Mutational series of a nanobody against a Legionella DUF4332 protein

The target was a DUF4332 domain-containing protein from Legionella.

Target sequence: MYKLSQLESIGVKFRELLQKAGIEDQEQLLAACSQRSGRQALAKETGINPKLILKWTQQADLARINGIGEEYAELLEFSGVDSVQTLAQFTPEKLFQTMLQVNEQANLVRAMPSMTKIESWIEQAQTLPSMLE

Starting nanobody, numbered sequentially rather than by an antibody scheme: QVQLQESGGGLVQPGGSLRLSCAASGFTSSLLLLSWVRQAPGEGREWVSSITLKSGTKYYDDSVKGRFTIARDNVKNTLYLLMDSLKSDDTAVYYCTTYVPVPGSRRFDDVWGQGTQVTVSS

All structures and binding outcomes here were predicted computationally, and none came from an assay.

Round 1 put tryptophan in place of Asp110, a residue in the nanobody's CDR3 loop that grazed target Lys94. The variant greatly underperformed the starting template in silico. No reliable binding mode emerged, perhaps because the indole was too bulky or the negative charge near the lysine mattered.

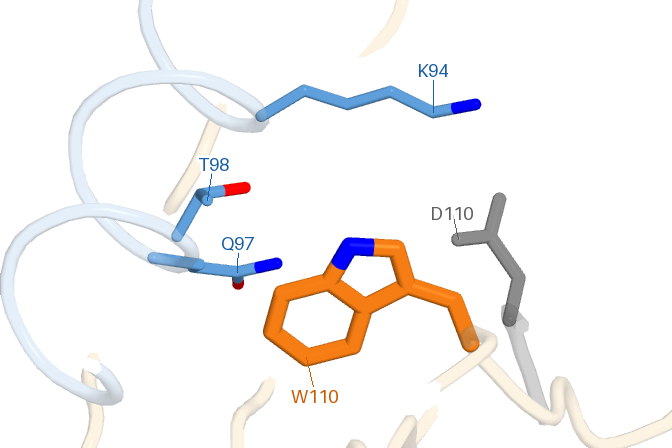
Tryptophan (orange) in place of Asp110 (gray), with target Lys94, Gln97 and Thr98 (blue). Here and below, any dashes link polar atoms that lie close in one sampled model; the description keeps to bonds found in a majority of the models.

Round 2 tested glutamine in place of Phe108, whose ring reached from CDR3 onto target Thr98 and Gln101. The mutation was predicted to diminish binding sharply. The complex could not be modelled with confidence, suggesting that a flexible polar chain was a poor substitute for the ring.

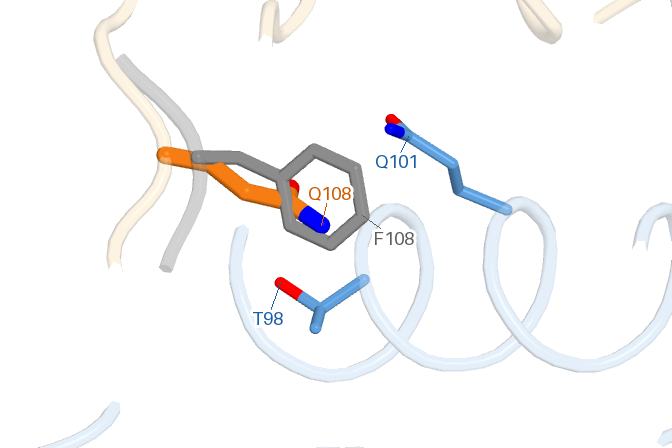
Glutamine in place of Phe108, with target Thr98 and Gln101.

Round 3 introduced leucine in place of Thr97 in CDR3, a hydrogen-bond partner of target Gln97. This variant underperformed the template in silico. Leucine made no persistent contact with the target, and the missing hydrogen bond was the likely cost.

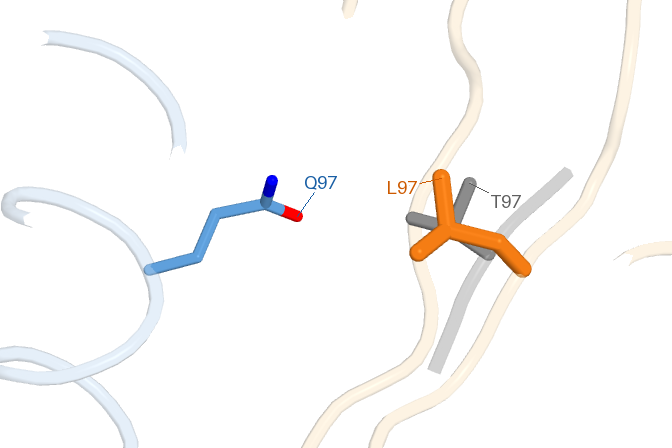
Leucine in place of Thr97, with target Gln97.

Round 4 put tyrosine in place of Thr52, a CDR2 residue lying against target Glu104. Predicted binding was greatly diminished. No dependable pose was found, possibly because the large ring crowded the spot where CDR2 gripped the glutamate.

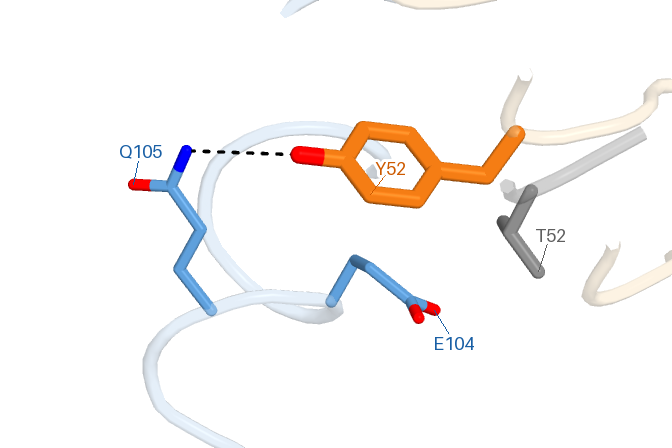
Tyrosine in place of Thr52, with target Glu104 and Gln105.

Round 5 combined phenylalanine in place of Tyr59, which rested on target Leu100 from CDR2, with proline in place of Asp110, near target Lys94. The pair underperformed by a wide margin in silico and gave no trustworthy complex. The lost hydroxyl, the lost charge or proline's constraint on the backbone could each have contributed.

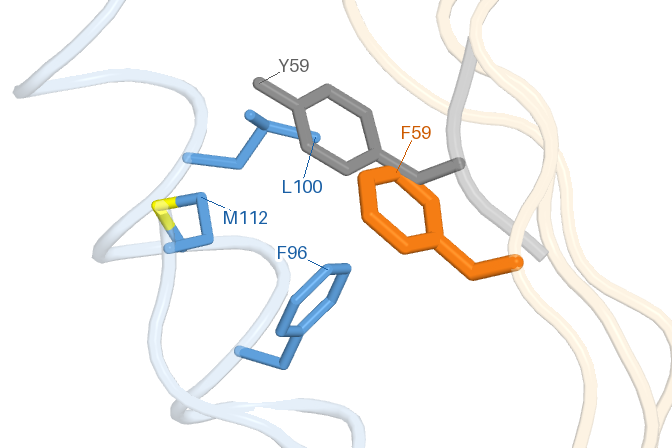
Phenylalanine in place of Tyr59, with target Phe96, Leu100 and Met112.

Round 6 tried leucine in place of Phe108, the CDR3 contact with target Thr98 and Gln101. This was predicted to diminish binding, so the starting design remained the template. Leucine kept both contacts, but binder Leu32 lost its packing against target Glu104, as did binder Leu33 against target Gln101. Since glutamine had fared worse, the site appeared to favor a side chain both hydrophobic and broad.

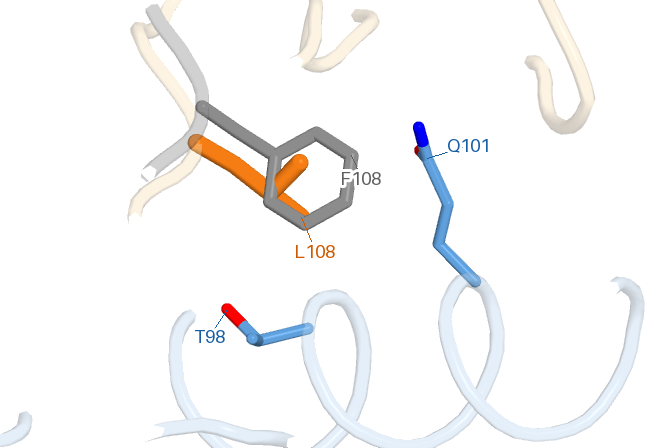
Leucine in place of Phe108, with target Thr98 and Gln101.

Round 7 put isoleucine in place of Leu31, a CDR1 residue with no lasting target contact. The variant outperformed the template in silico and replaced it. Ile31 only brushed target Gln101, while binder Arg106 gained contact with target Glu77. These contacts did not clearly explain the gain, although the beta-branched side chain may have steadied CDR1.

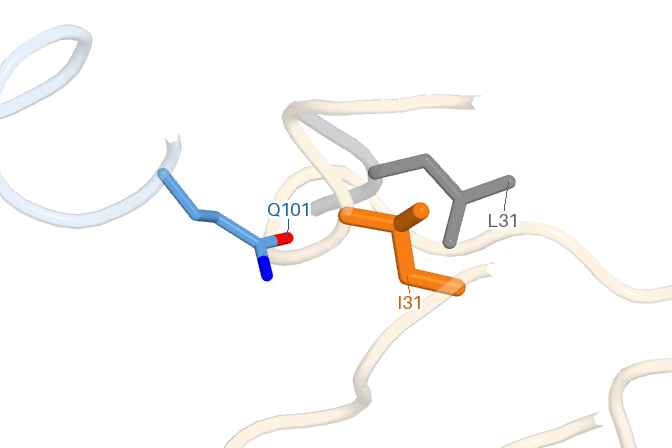
Isoleucine in place of Leu31, with target Gln101.

Round 8 paired tyrosine in place of Leu33 in CDR1 with asparagine in place of Thr52 in CDR2. The leucine had touched target Gln97, Leu100 and Gln101, and the threonine target Glu104. Together the mutations were predicted to diminish binding severely. No convincing pose remained; tyrosine may have been too large to sit against the helix, but its effect was not isolated.

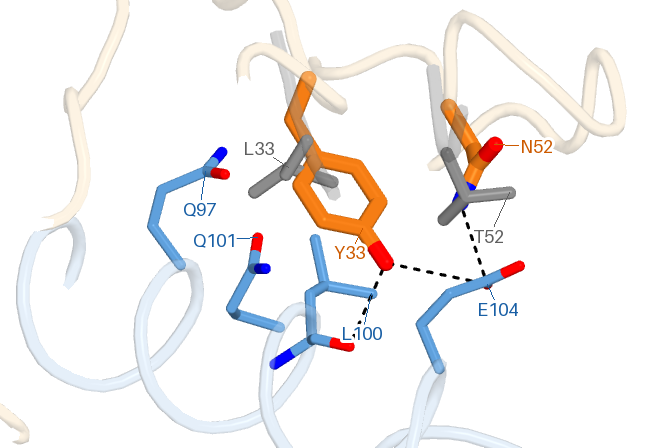
Tyrosine in place of Leu33 and asparagine in place of Thr52, with target Gln97, Leu100, Gln101 and Glu104.

Round 9 tested threonine in place of Ser35, a CDR1 residue that lay against target Gln97 and hydrogen-bonded to it. In silico, the variant underperformed heavily. Thr35 kept the bond, and binder Ser30 gained a backbone hydrogen bond to target Gln101. However, binder Thr97 lost its bond to target Gln97, and target Gln101 lost its packing with binder Leu32 and its bond to the backbone of binder Tyr99. The added methyl group probably disturbed a tight fit.

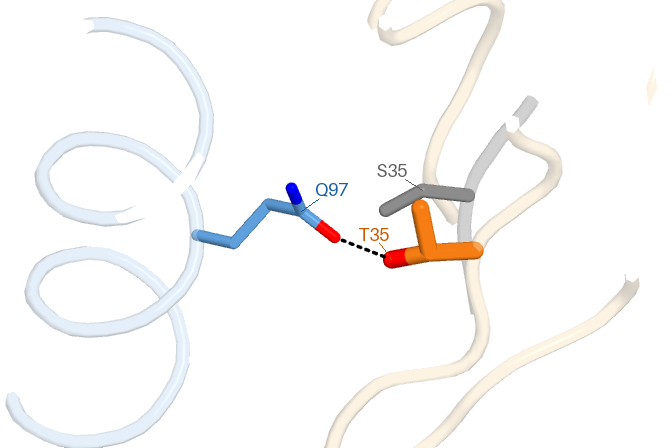
Threonine in place of Ser35, with target Gln97.

Round 10 introduced asparagine in place of Leu33, the CDR1 contact with target Gln97, Leu100 and Gln101. The mutation was predicted to boost binding and joined Ile31 in the template. Asn33 stayed against Leu100, hydrogen-bonded to the backbone of Gln97, and bonded to Gln101 through both its side chain and backbone. Binder Ser30 also gained a backbone bond to Gln101, while framework Trp47 lost contact with Gln97. A compact amide plausibly suited these polar partners better than leucine.

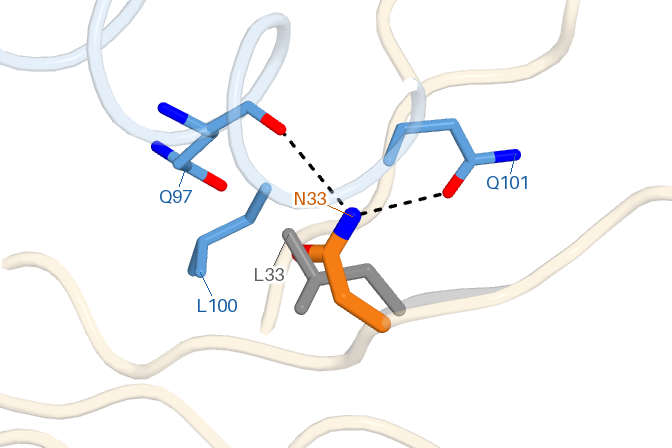
Asparagine in place of Leu33, with target Gln97, Leu100 and Gln101.

Round 11 put asparagine in place of Leu53 in CDR2 and glutamate in place of Tyr99 in CDR3. Leu53 had skimmed target Glu104, whereas Tyr99 had rested on target Lys94 and Gln97, its backbone bonded to Gln101. The double mutant greatly underperformed the template in silico and could not be placed reliably. Burying a charge at position 99 was one possible cause, though either mutation could have been responsible.

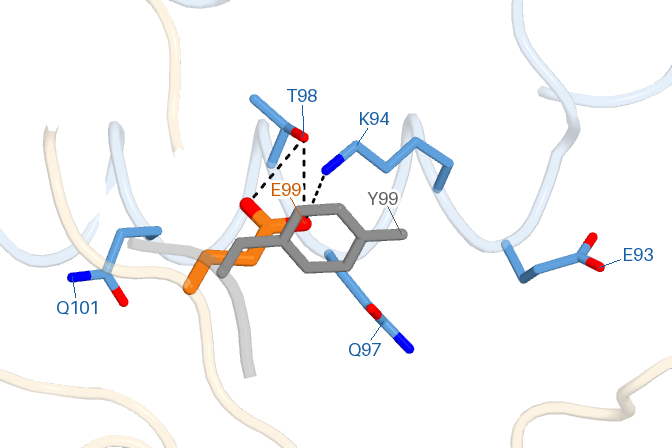
Glutamate in place of Tyr99, with target Glu93, Lys94, Gln97, Thr98 and Gln101.

Round 12 combined valine in place of Asn33, which had bonded to target Gln97 and Gln101, with valine in place of Tyr99, which had lain on target Lys94 and Gln97. The pair outperformed the template in silico, and both were carried forward. Val33 packed against target Leu100 and Gln101 without asparagine's hydrogen bonds, and Val99 against Gln97 and Gln101. Framework Val37 and Trp112 replaced Trp47 on target Glu93, and the backbone of binder Phe108 bonded to target Lys94. Compact side chains may have let the nanobody settle closer, but neither mutation could be credited alone.

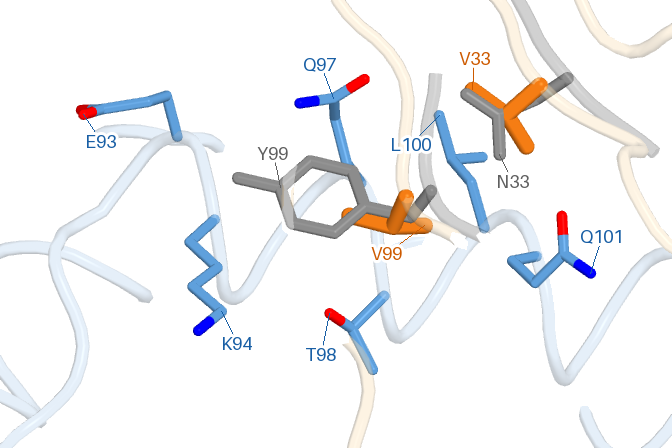
Valine in place of both Tyr99 and Asn33, with target Lys94, Gln97, Leu100 and Gln101 among the residues drawn.

Round 13 tried methionine in place of Ser50, a CDR2 residue in marginal contact with target Phe96 and Leu100. Binding was predicted to diminish. Methionine reached target Glu93, Phe96, Gln97 and Leu100, and binder Val33 gained contacts, but binder Ser35 and Trp112 lost their packing against Gln97 and Glu93, respectively. The longer chain may have won its contacts at the expense of the overall fit.

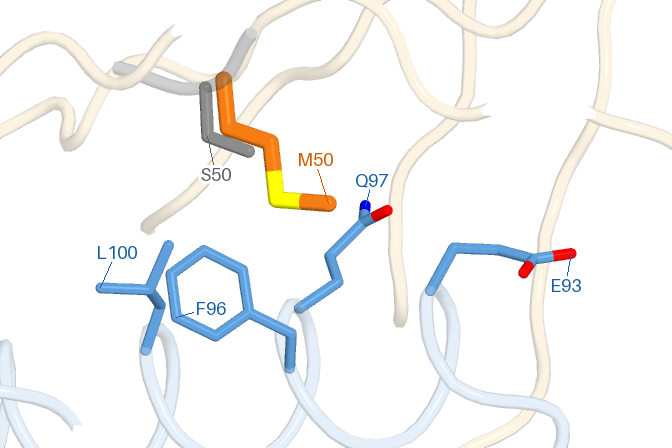
Methionine in place of Ser50, with target Glu93, Phe96, Gln97 and Leu100.

Round 14 made two CDR3 mutations: asparagine in place of Thr97, which had bonded to target Gln97, and leucine in place of Phe108, which had covered target Thr98, Gln101 and Val102. The variant underperformed in silico. Asn97 kept the bond, but Leu108 did not reach Val102. Although binder Asp110 gained a salt bridge with target Lys94, binder Arg106 lost its hold on target Glu77 and Phe78, as did binder Val37 on target Glu93. Given round 6, the leucine probably contributed; asparagine's share was unresolved.

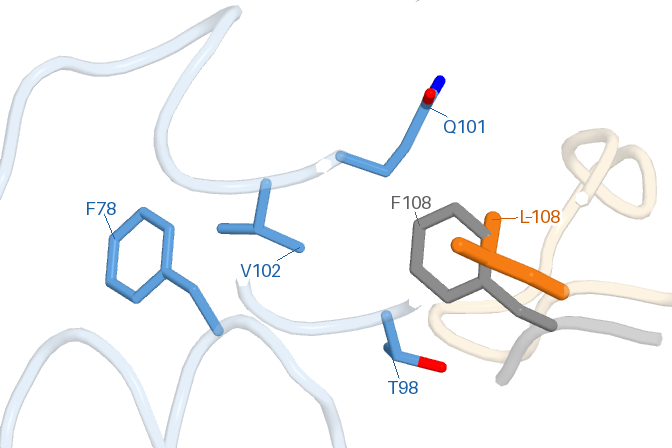
Leucine in place of Phe108, with target Phe78, Thr98, Gln101 and Val102.

Round 15 put tyrosine in place of Thr52 in the updated template, where this CDR2 threonine touched and hydrogen-bonded to target Glu104. The mutation was predicted to diminish binding greatly. Tyr52 lay against target Leu100 and Glu104 and bonded to the Leu100 backbone, but the bond to Glu104 was gone. Binder Lys54 also lost its contacts with Glu104, and binder Leu32 its backbone bond to target Gln101. The ring seemed to pry CDR2 from the glutamate, consistent with round 4.

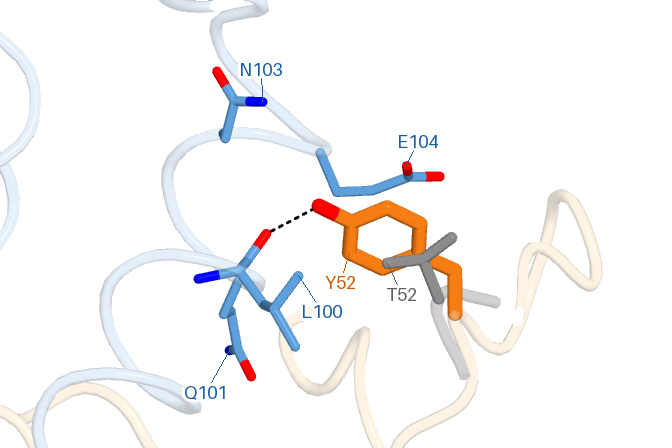
Tyrosine in place of Thr52, with target Leu100, Gln101, Asn103 and Glu104.

The best design was that of round 12, which carried Ile31, Val33 and Val99 and far outperformed the start in silico.

Final sequence: QVQLQESGGGLVQPGGSLRLSCAASGFTSSILVLSWVRQAPGEGREWVSSITLKSGTKYYDDSVKGRFTIARDNVKNTLYLLMDSLKSDDTAVYYCTTVVPVPGSRRFDDVWGQGTQVTVSS

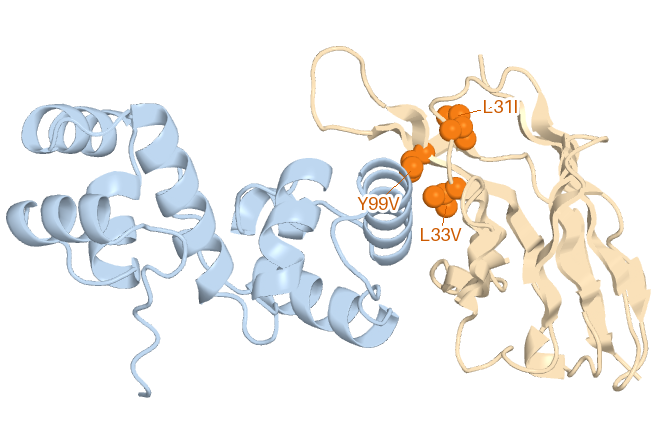
The final complex, with the target pale blue, the nanobody pale orange and side chains differing from the start as orange spheres.

Overall, the predictions favored a close fit along the target helix from Glu93 to Gln105. On the binder, this meant small hydroxyl side chains at 35 and 97 for target Gln97, and at 52 and 55 for target Glu104. It also meant isoleucine at 31, paired valines at 33 and 99, and phenylalanine at 108 over target Thr98, Gln101 and Val102. In the final model, binder Trp47 and Tyr59 covered the hydrophobic patch around target Phe96, and binder Arg106 paired with target Glu77. The predictions disfavored added bulk at 35, 50 and 52, leucine at 97, tryptophan at 110 and loss of the ring at 108.